Q: How does a nanobody grip a surface where greasy side chains lie among acidic groups and exposed backbone? The target is thioredoxin from Ligilactobacillus.

Target sequence: MAVNLTAKNFETETQDGLVMVDFWADWCQPCKMLNPILEQLEDEFGNQIKFAKVDVEKQMELAEKFGIQNIPAQILFIDGQAKEKVTGYKPKAQFEKYLTKKIADYQAED

Starting nanobody: QVQLVESGGGLVQAGDSLRLSCAASGRTSRYKFSGWFRQALGKEREFVAVINLGSGSTYYTDSVKGRFTISRDNAKNTVYLQMNSLKPEDTAVYYCARTPYISSDDGSFGERSAYWGQGTQVTVSS

Backbone model:
């Protein structure tokens, strides 16, 4: 189950390993359509990647820090460093290809 | 903390043009998107157009594409809606809005995070 991030826990939850962060809001219908996809990705990758969520309505400063203007948006954090931002609705296969590559790269550097 | 003032509405004939203005004041730096909505008598408020004030990217509802143009003058903190080839079905109260976030897939945004103007009436007679 994805971790809910706030300004208070953000650094602690994202500073180590691979953390996939989803930026969302309750009025965002494409965000709702992504939820089952993100759950499937967590089932598939959850032993290797932590999944987390930011409600941009409640965490505006956090969203602003990472330049979030369009939602849904996802950022992968690797050892506390933000990587590529993905915006808009995307099919599961696109996320699978991306995450598989990032996991392989991370394990090779380990 | 943001105040929005619409102007430029009025009564026109079908085929005419109007230009609406939305002047913003206050702490607007977080509110990077500006949009127009309209509400006809007895109907729900509907999306018309939105612009990203930074990039200039725009999005329109299908019924106004090719006839309406949203634009910005960032120096004046003002957004415009140029409405050409007006039809009686364009008759509505037009509201401008400022918001920090949008859904890029459908142009929607949350009413709670947006600021709204008072509205300006546009009436198109046949």
């Amino acid at each position: 189950m994805a971790v809910n991030l706030t300004a208070k826990n953000f650094e602690t939850e994202t500073q180590d390993g691979l953390v996939m962060v989803d930026f969302w809001a309750d009025w965002c219908q494409p965000c709702k359509m992504l939820n089952p996809i993100l759950e499937q990705l967590e089932d598939e990758f959850g032993n290797q990647i932590k999944f987390a969520k930011v409600d941009v309505e409640k965490q505006m400063e956090l969203a602003e820090k990472f330049g979030i203007q369009n939602i849904p948006a996802q950022i992968l954090f690797i050892d506390g460093q933000a990587k590529e931002k993905v915006t808009g609705y995307k099919p599961k296969a696109q996320f699978e290809k991306y995450l598989t590559k990032k996991i392989a790269d991370y394990q090779a550097e380990d | 903390q943001v105040q929005l003032v619409e102007s430029g509405g009025g009564l026109v004939q079908a085929g005419d043009s109007l230009r609406l203005s939305c002047a913003a004041s206050g702490r607007t730096s977080r509110y990077k998107f500006s949009g127009w909505f309209r509400q006809a008598l007895g109907k729900e408020r509907e999306f018309v157009a939105v612009i990203n004030l930074g990039s200039g990217s725009t999005y329109y509802t299908d019924s106004v594409k090719g006839r309406f143009t949203i634009s910005r003058d960032n120096a004046k903190n003002t957004v415009y809606l140029q409405m050409n080839s007006l039809k009686p079905e364009d008759t509505a109260v037009y509201y401008c809005a400022r918001t920090p976030y949008i859904s890029s897939d459908d142009g929607s945004f949350g009413e709670r995070s947006a600021y709204w103007g008072q509205g300006t009436q546009v009436t198109v007679s046949s």

A: It has to cover nonpolar surface while giving buried polar groups a partner. Here CDR3 lies across target W27, V56, M60 and I68 and pairs with the backbone of target Q69 and I71, while CDR1 reaches target E64. All structures and binding effects discussed here are predicted by computation rather than measured. Numbering runs sequentially along each chain, without an antibody scheme, and every substitution is in the binder.

Q: S113 in CDR3 hydrogen-bonds to target E57. What does S113→Y do?

A: It is expected to reduce affinity. The mutant has no reliable binding pose, so any reason is tentative, but a rigid ring may not fit where the small serine sits.

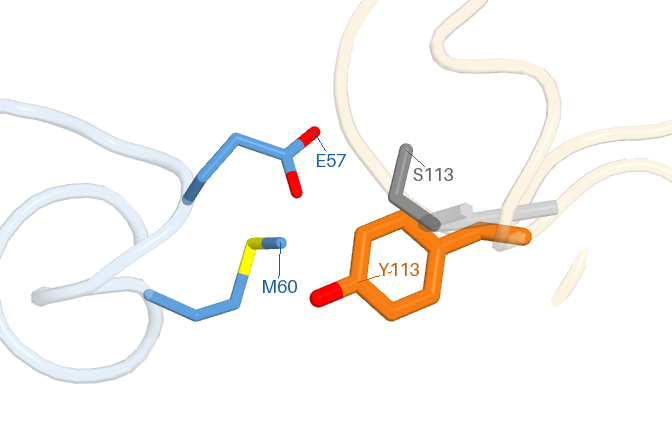
S113→Y near target E57 and M60, with the old side chain gray, the new one orange and target residues blue. Only one of the repeated predictions is pictured each time, with dashes for its possible hydrogen bonds; the discussion ignores those that don't recur across predictions.

Q: And G110→T + R112→K? In CDR3, G110 grazes target W27 and R112 forms a salt bridge with target D26.

A: The pair gives a predicted loss, and its placement is uncertain. Lysine keeps the charge but offers fewer hydrogen bonds, while threonine restricts a flexible backbone. Either could matter.

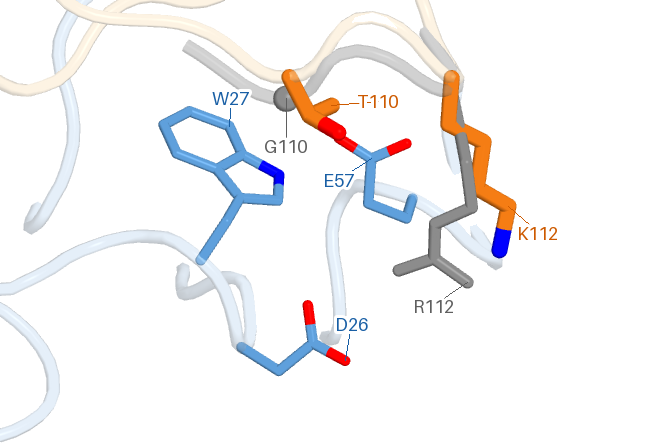
G110→T + R112→K beside target D26, W27 and E57.

Q: F109, also in CDR3, only brushes target W27. How does F109→H fare?

A: Predicted affinity falls, with no dependable pose. So light a contact hardly explains that; perhaps the hydrophobic ring helps shape the loop.

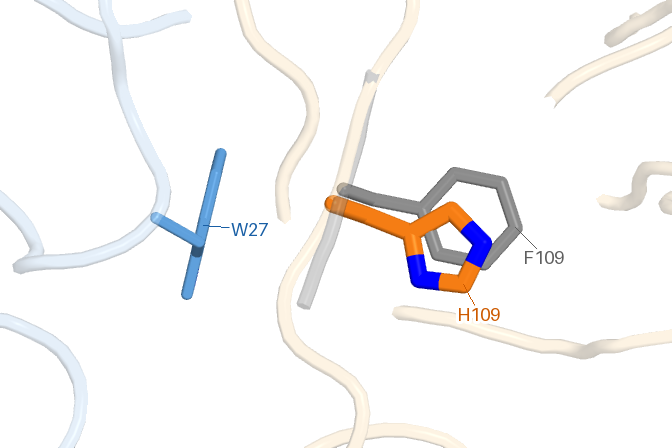
F109→H beside target W27.

Q: K32 in CDR1 rests against target Q69, and S113 bonds to target E57. What about K32→P + S113→F?

A: This is a predicted loss, and the complex cannot be modelled with confidence. It echoes tyrosine at 113, hinting that rings fit poorly there, though the proline's share is unknown.

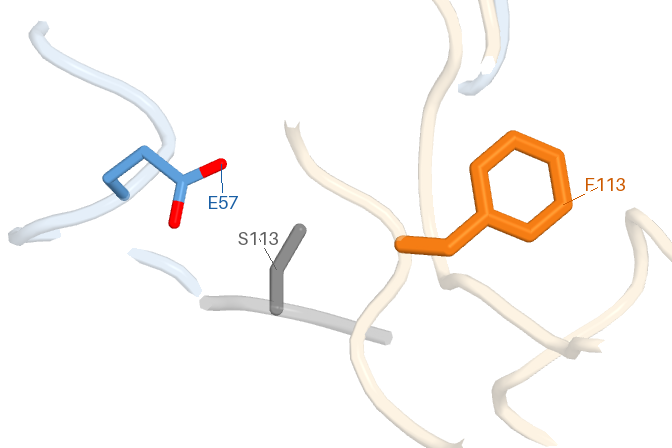
S113→F near target E57, with the mutant laid onto the earlier design's pose.

Q: Y101 in CDR3 nestles among target W27, V56, M60, A63 and I68, while F109 skims W27. What comes of Y101→M + F109→S?

A: Affinity is expected to drop, and no clear pose emerges. Flexible methionine may fill that hydrophobic patch less well than a flat ring, but two aromatics disappear together, so neither can be singled out.

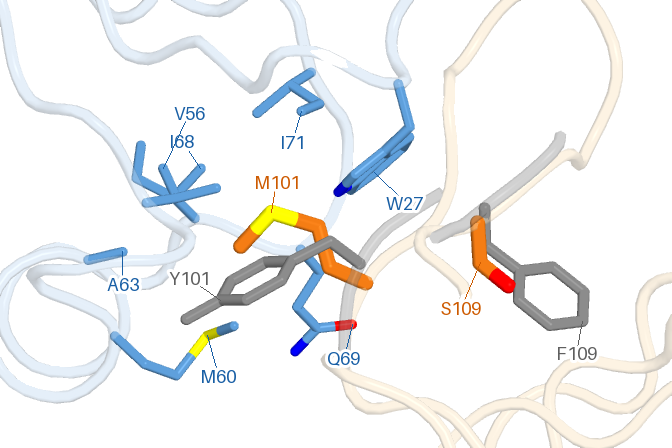
Y101→M + F109→S with target W27, V56, M60, A63 and I68.

Q: D105 in CDR3 touches target P30 and hydrogen-bonds to the backbone of target Y89; G110 grazes target W27. What of D105→E + G110→R?

A: The prediction is a loss, with the binding geometry unresolved. The longer acid might overshoot its partner, or arginine might crowd the loop.

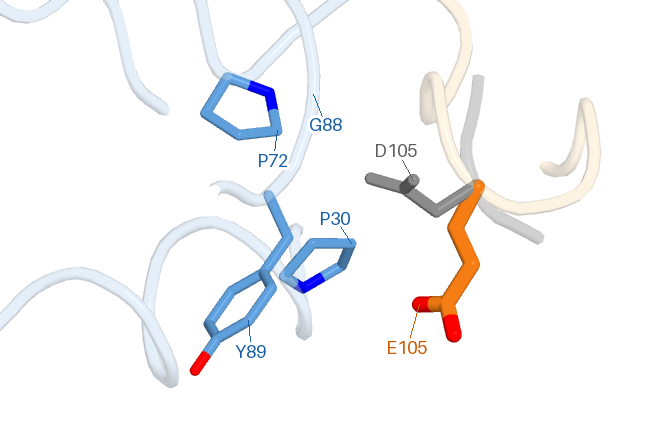
D105→E near target P30, P72, G88 and Y89.

Q: Consider Y31→R + Y101→E. Y31 in CDR1 has no steady target contact, whereas Y101 covers the hydrophobic patch.

A: They are expected to reduce affinity, and the pose is doubtful. Burying a carboxylate against nonpolar side chains is costly, making glutamate the likelier cause, though it is not tested alone.

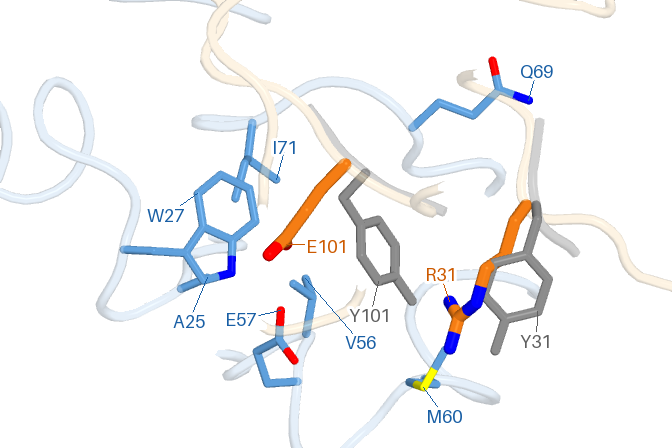
Y31→R + Y101→E near target W27, V56, E57 and M60, laid onto the earlier design's pose.

Q: What if D105→Y alone replaces the aspartate that contacts target P30 and Y89?

A: A predicted loss follows, without a trustworthy pose. Tyrosine may give up the bond to the target backbone without packing well enough to compensate.

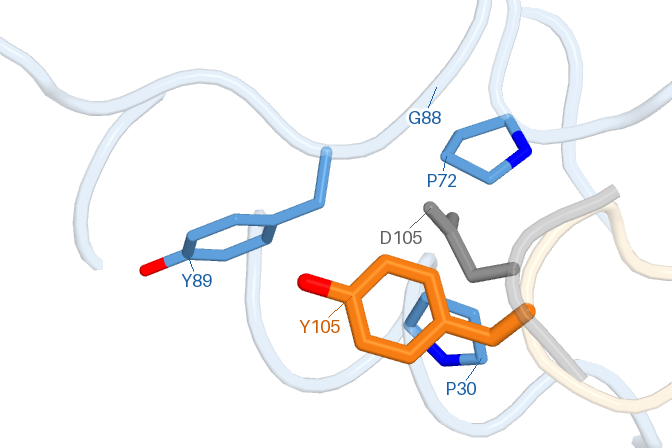
D105→Y among target P30, P72, G88 and Y89.

Q: S103 in CDR3 lightly touches target W27, C28, P30 and I71, and G110 brushes W27. How about S103→W + G110→F?

A: Modelled affinity declines, and the mutant finds no convincing placement. Two large rings may need more room than these small residues leave.

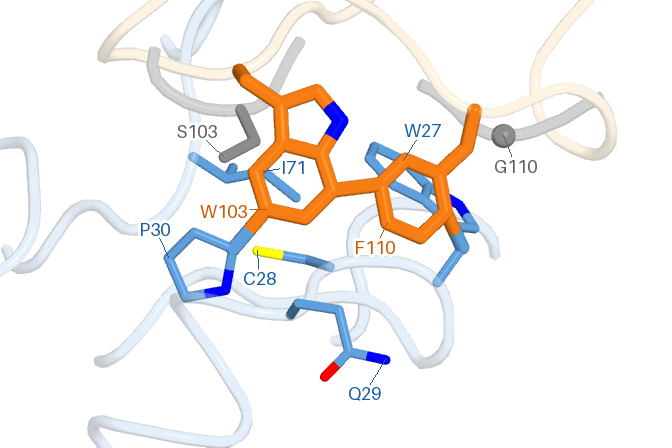
S103→W + G110→F near target W27, C28, Q29, P30 and I71.

Q: What does F109→R do to the residue skimming target W27?

A: It is expected to reduce affinity, again with an uncertain pose. Arginine can stack on tryptophan, but like histidine it may be a poor replacement for phenylalanine within this loop.

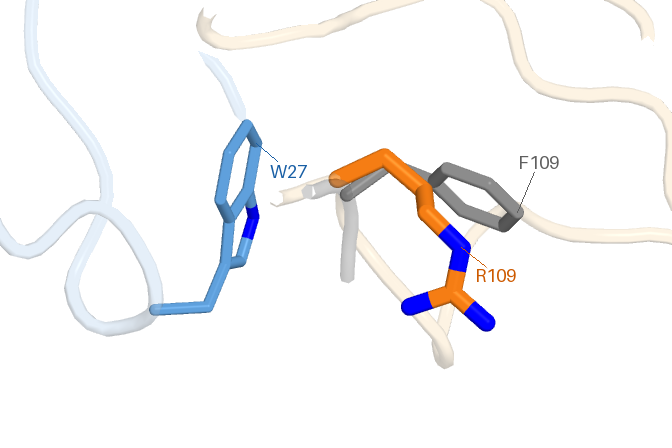
F109→R beside target W27.

Q: K32 leans on target Q69, and D105 meets target P30 and Y89. What happens with K32→H + D105→W?

A: Predicted affinity is essentially unchanged, so the starting design remains the current lead. H32 packs against and hydrogen-bonds to target Q69, and W105 spreads over target Q29, P30, M33 and Y89. Binder S104 trades packing on target N70 for a bond to the target I71 backbone. These contacts may just offset the aspartate's lost bond. A large ring can evidently fit at 105, at least alongside H32.

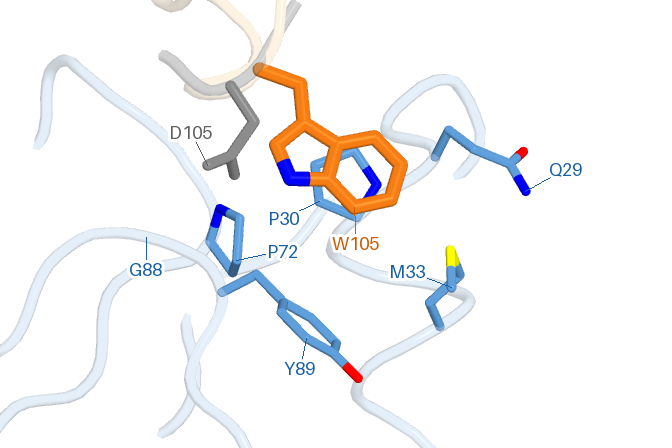
D105→W with target Q29, P30, M33 and Y89.

Q: R30 in CDR1 lies against target M60 and forms a salt bridge with target E64, while Y101 fills the hydrophobic patch. What about R30→S + Y101→F?

A: This is a large predicted gain, and the mutant becomes the current lead. S30 hydrogen-bonds to target E64, and F101 keeps tyrosine's packing partners. Binder Y59 gains a bond to target N70, and binder S104 swaps its N70 packing for a bond to the target I71 backbone. Removing the tyrosine hydroxyl may spare the cost of burying it, and serine has less mobility to lose than arginine. The credit cannot be divided.

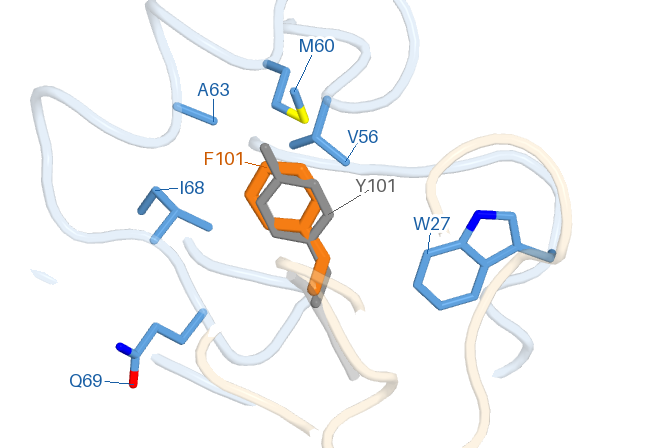
Y101→F against target W27, V56, M60, A63, I68 and Q69.

Q: In that lead, S104 bonds to the target I71 backbone through both its backbone and its side chain, and R112 pairs with target D26. What follows from S104→N + R112→P?

A: Affinity is expected to fall sharply. N104 keeps the backbone pairing, bonds to target N70 and packs against N70, T87 and G88. P112 touches target E57, binder S113 adds a backbone bond to it, and binder F109 settles against target W27. The salt bridge and serine's side-chain bond vanish, however, and may be worth more than these additions.

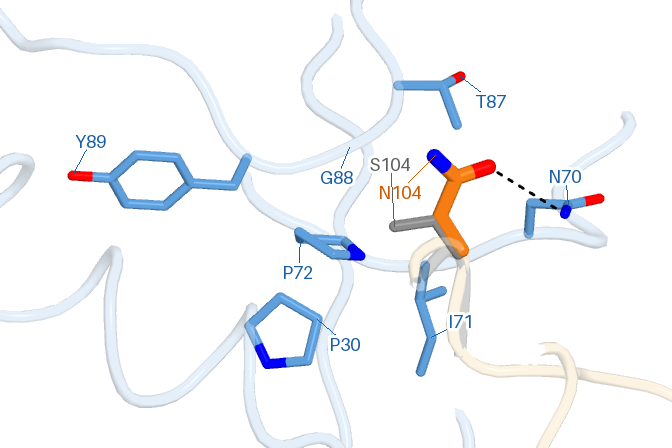
S104→N near target N70, I71, T87 and G88.

Q: F109 still only grazes target W27. How does F109→L compare with the current lead?

A: It brings a large predicted loss. Leucine grazes W27 too, but other contacts shift. Binder F101, D105 and D106 gain contacts with target Q69, Y89 and P30, respectively, while the bonds from binder Y59 to target N70 and from the S104 side chain to target I71 disappear. Hydrophobicity alone seems insufficient; the phenyl ring may hold CDR3 in shape.

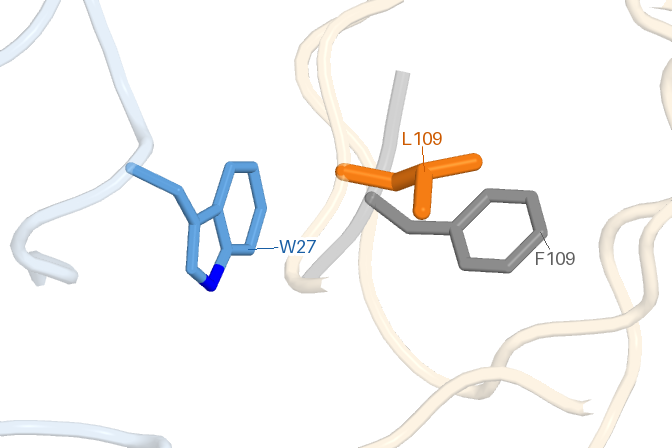
F109→L beside target W27.

Q: In CDR3, P100 rests on target M60 and D105 on target P30. What about P100→I + D105→I?

A: The pair is expected to reduce affinity greatly, and no credible pose remains. Losing proline may loosen the loop just before F101, though isoleucine at 105 could also be responsible.

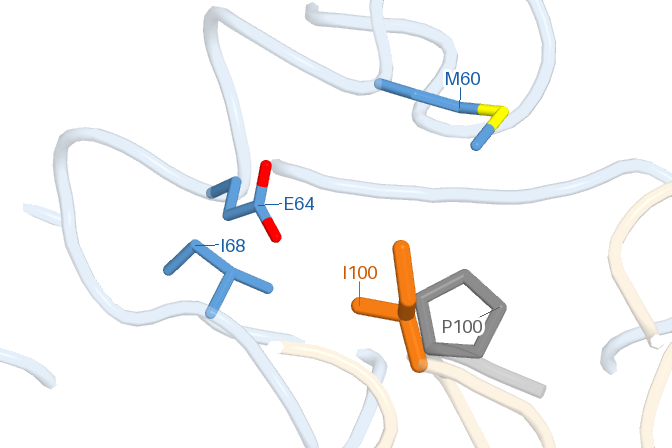
P100→I near target M60, E64 and I68.

Q: K32 now makes only slight contact with target Q69, and G54 in CDR2 has no steady partner. What does K32→P + G54→N give?

A: A predicted gain, so both substitutions join the current lead. P32 packs against target Q69, N54 makes no lasting contact, and binder Y59 loses its bond to target N70. Proline may stiffen CDR1 usefully, although an indirect effect of N54 is possible. Its earlier loss came with F113 and a different background.

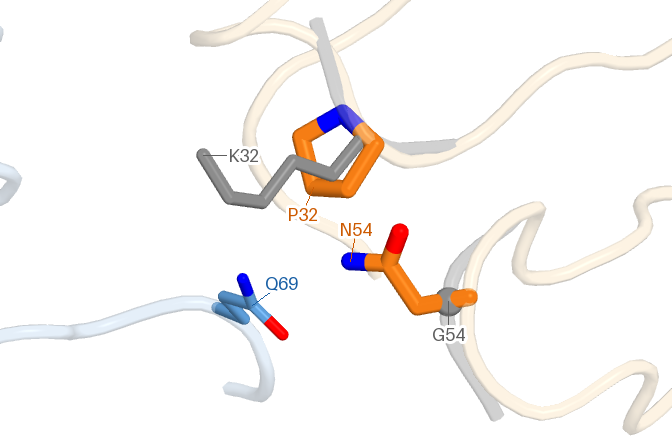
K32→P + G54→N with target Q69.

Q: S113 bonds to target E57 and, in this lead, touches target M60. What does S113→L do?

A: It is expected to enhance affinity and is carried forward. Leucine gives up the hydrogen bond but packs against both residues. Binder N52 and Y59 gain bonds to target Q69 and N70, respectively, and F101 reaches Q69. An aliphatic side chain may fit this edge better than the rings did, though those were tried on the starting design.

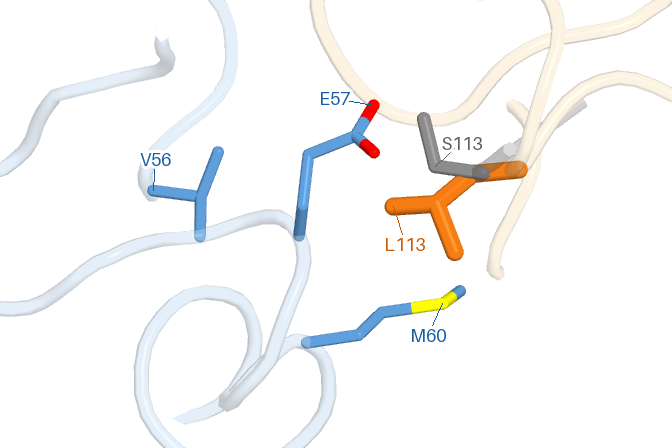
S113→L near target V56, E57 and M60.

Q: Which design is best overall?

A: The one carrying R30→S + K32→P + G54→N + Y101→F + S113→L, a large predicted gain over the start, with a confidently modelled interface.

Final nanobody: QVQLVESGGGLVQAGDSLRLSCAASGRTSSYPFSGWFRQALGKEREFVAVINLNSGSTYYTDSVKGRFTISRDNAKNTVYLQMNSLKPEDTAVYYCARTPFISSDDGSFGERLAYWGQGTQVTVSS

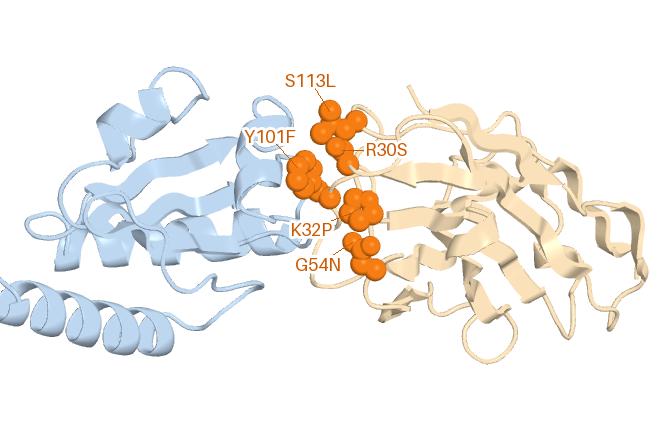
The final complex, with the target pale blue, the binder pale orange and side chains that differ from the start as orange spheres.

Q: What does this target want from a binder?

A: The predictions favor a nonpolar ring at binder position 101, covering target W27, V56, M60, A63 and I68, with P100 and L113 enclosing M60. They favor keeping I102 and S104 paired with the target backbone at Q69 and I71, and keeping F109 beside target W27. Around the rim, the best design places S30 at target E64, P32, F33 and N52 at target Q69, Y59 at target N70, and D105 on target P30. Its R112 forms a salt bridge, now with target E57.

The predictions disfavor replacing F109, even with leucine, and putting aromatics at 113. Evidence from paired substitutions also argues, less firmly, against charge at 101, bulk at 103 or 110, and replacing P100, S104 or R112. Extra contacts alone do not ensure a predicted gain, and those that preserve the CDR3 backbone pairing and hydrophobic fit appear the most useful.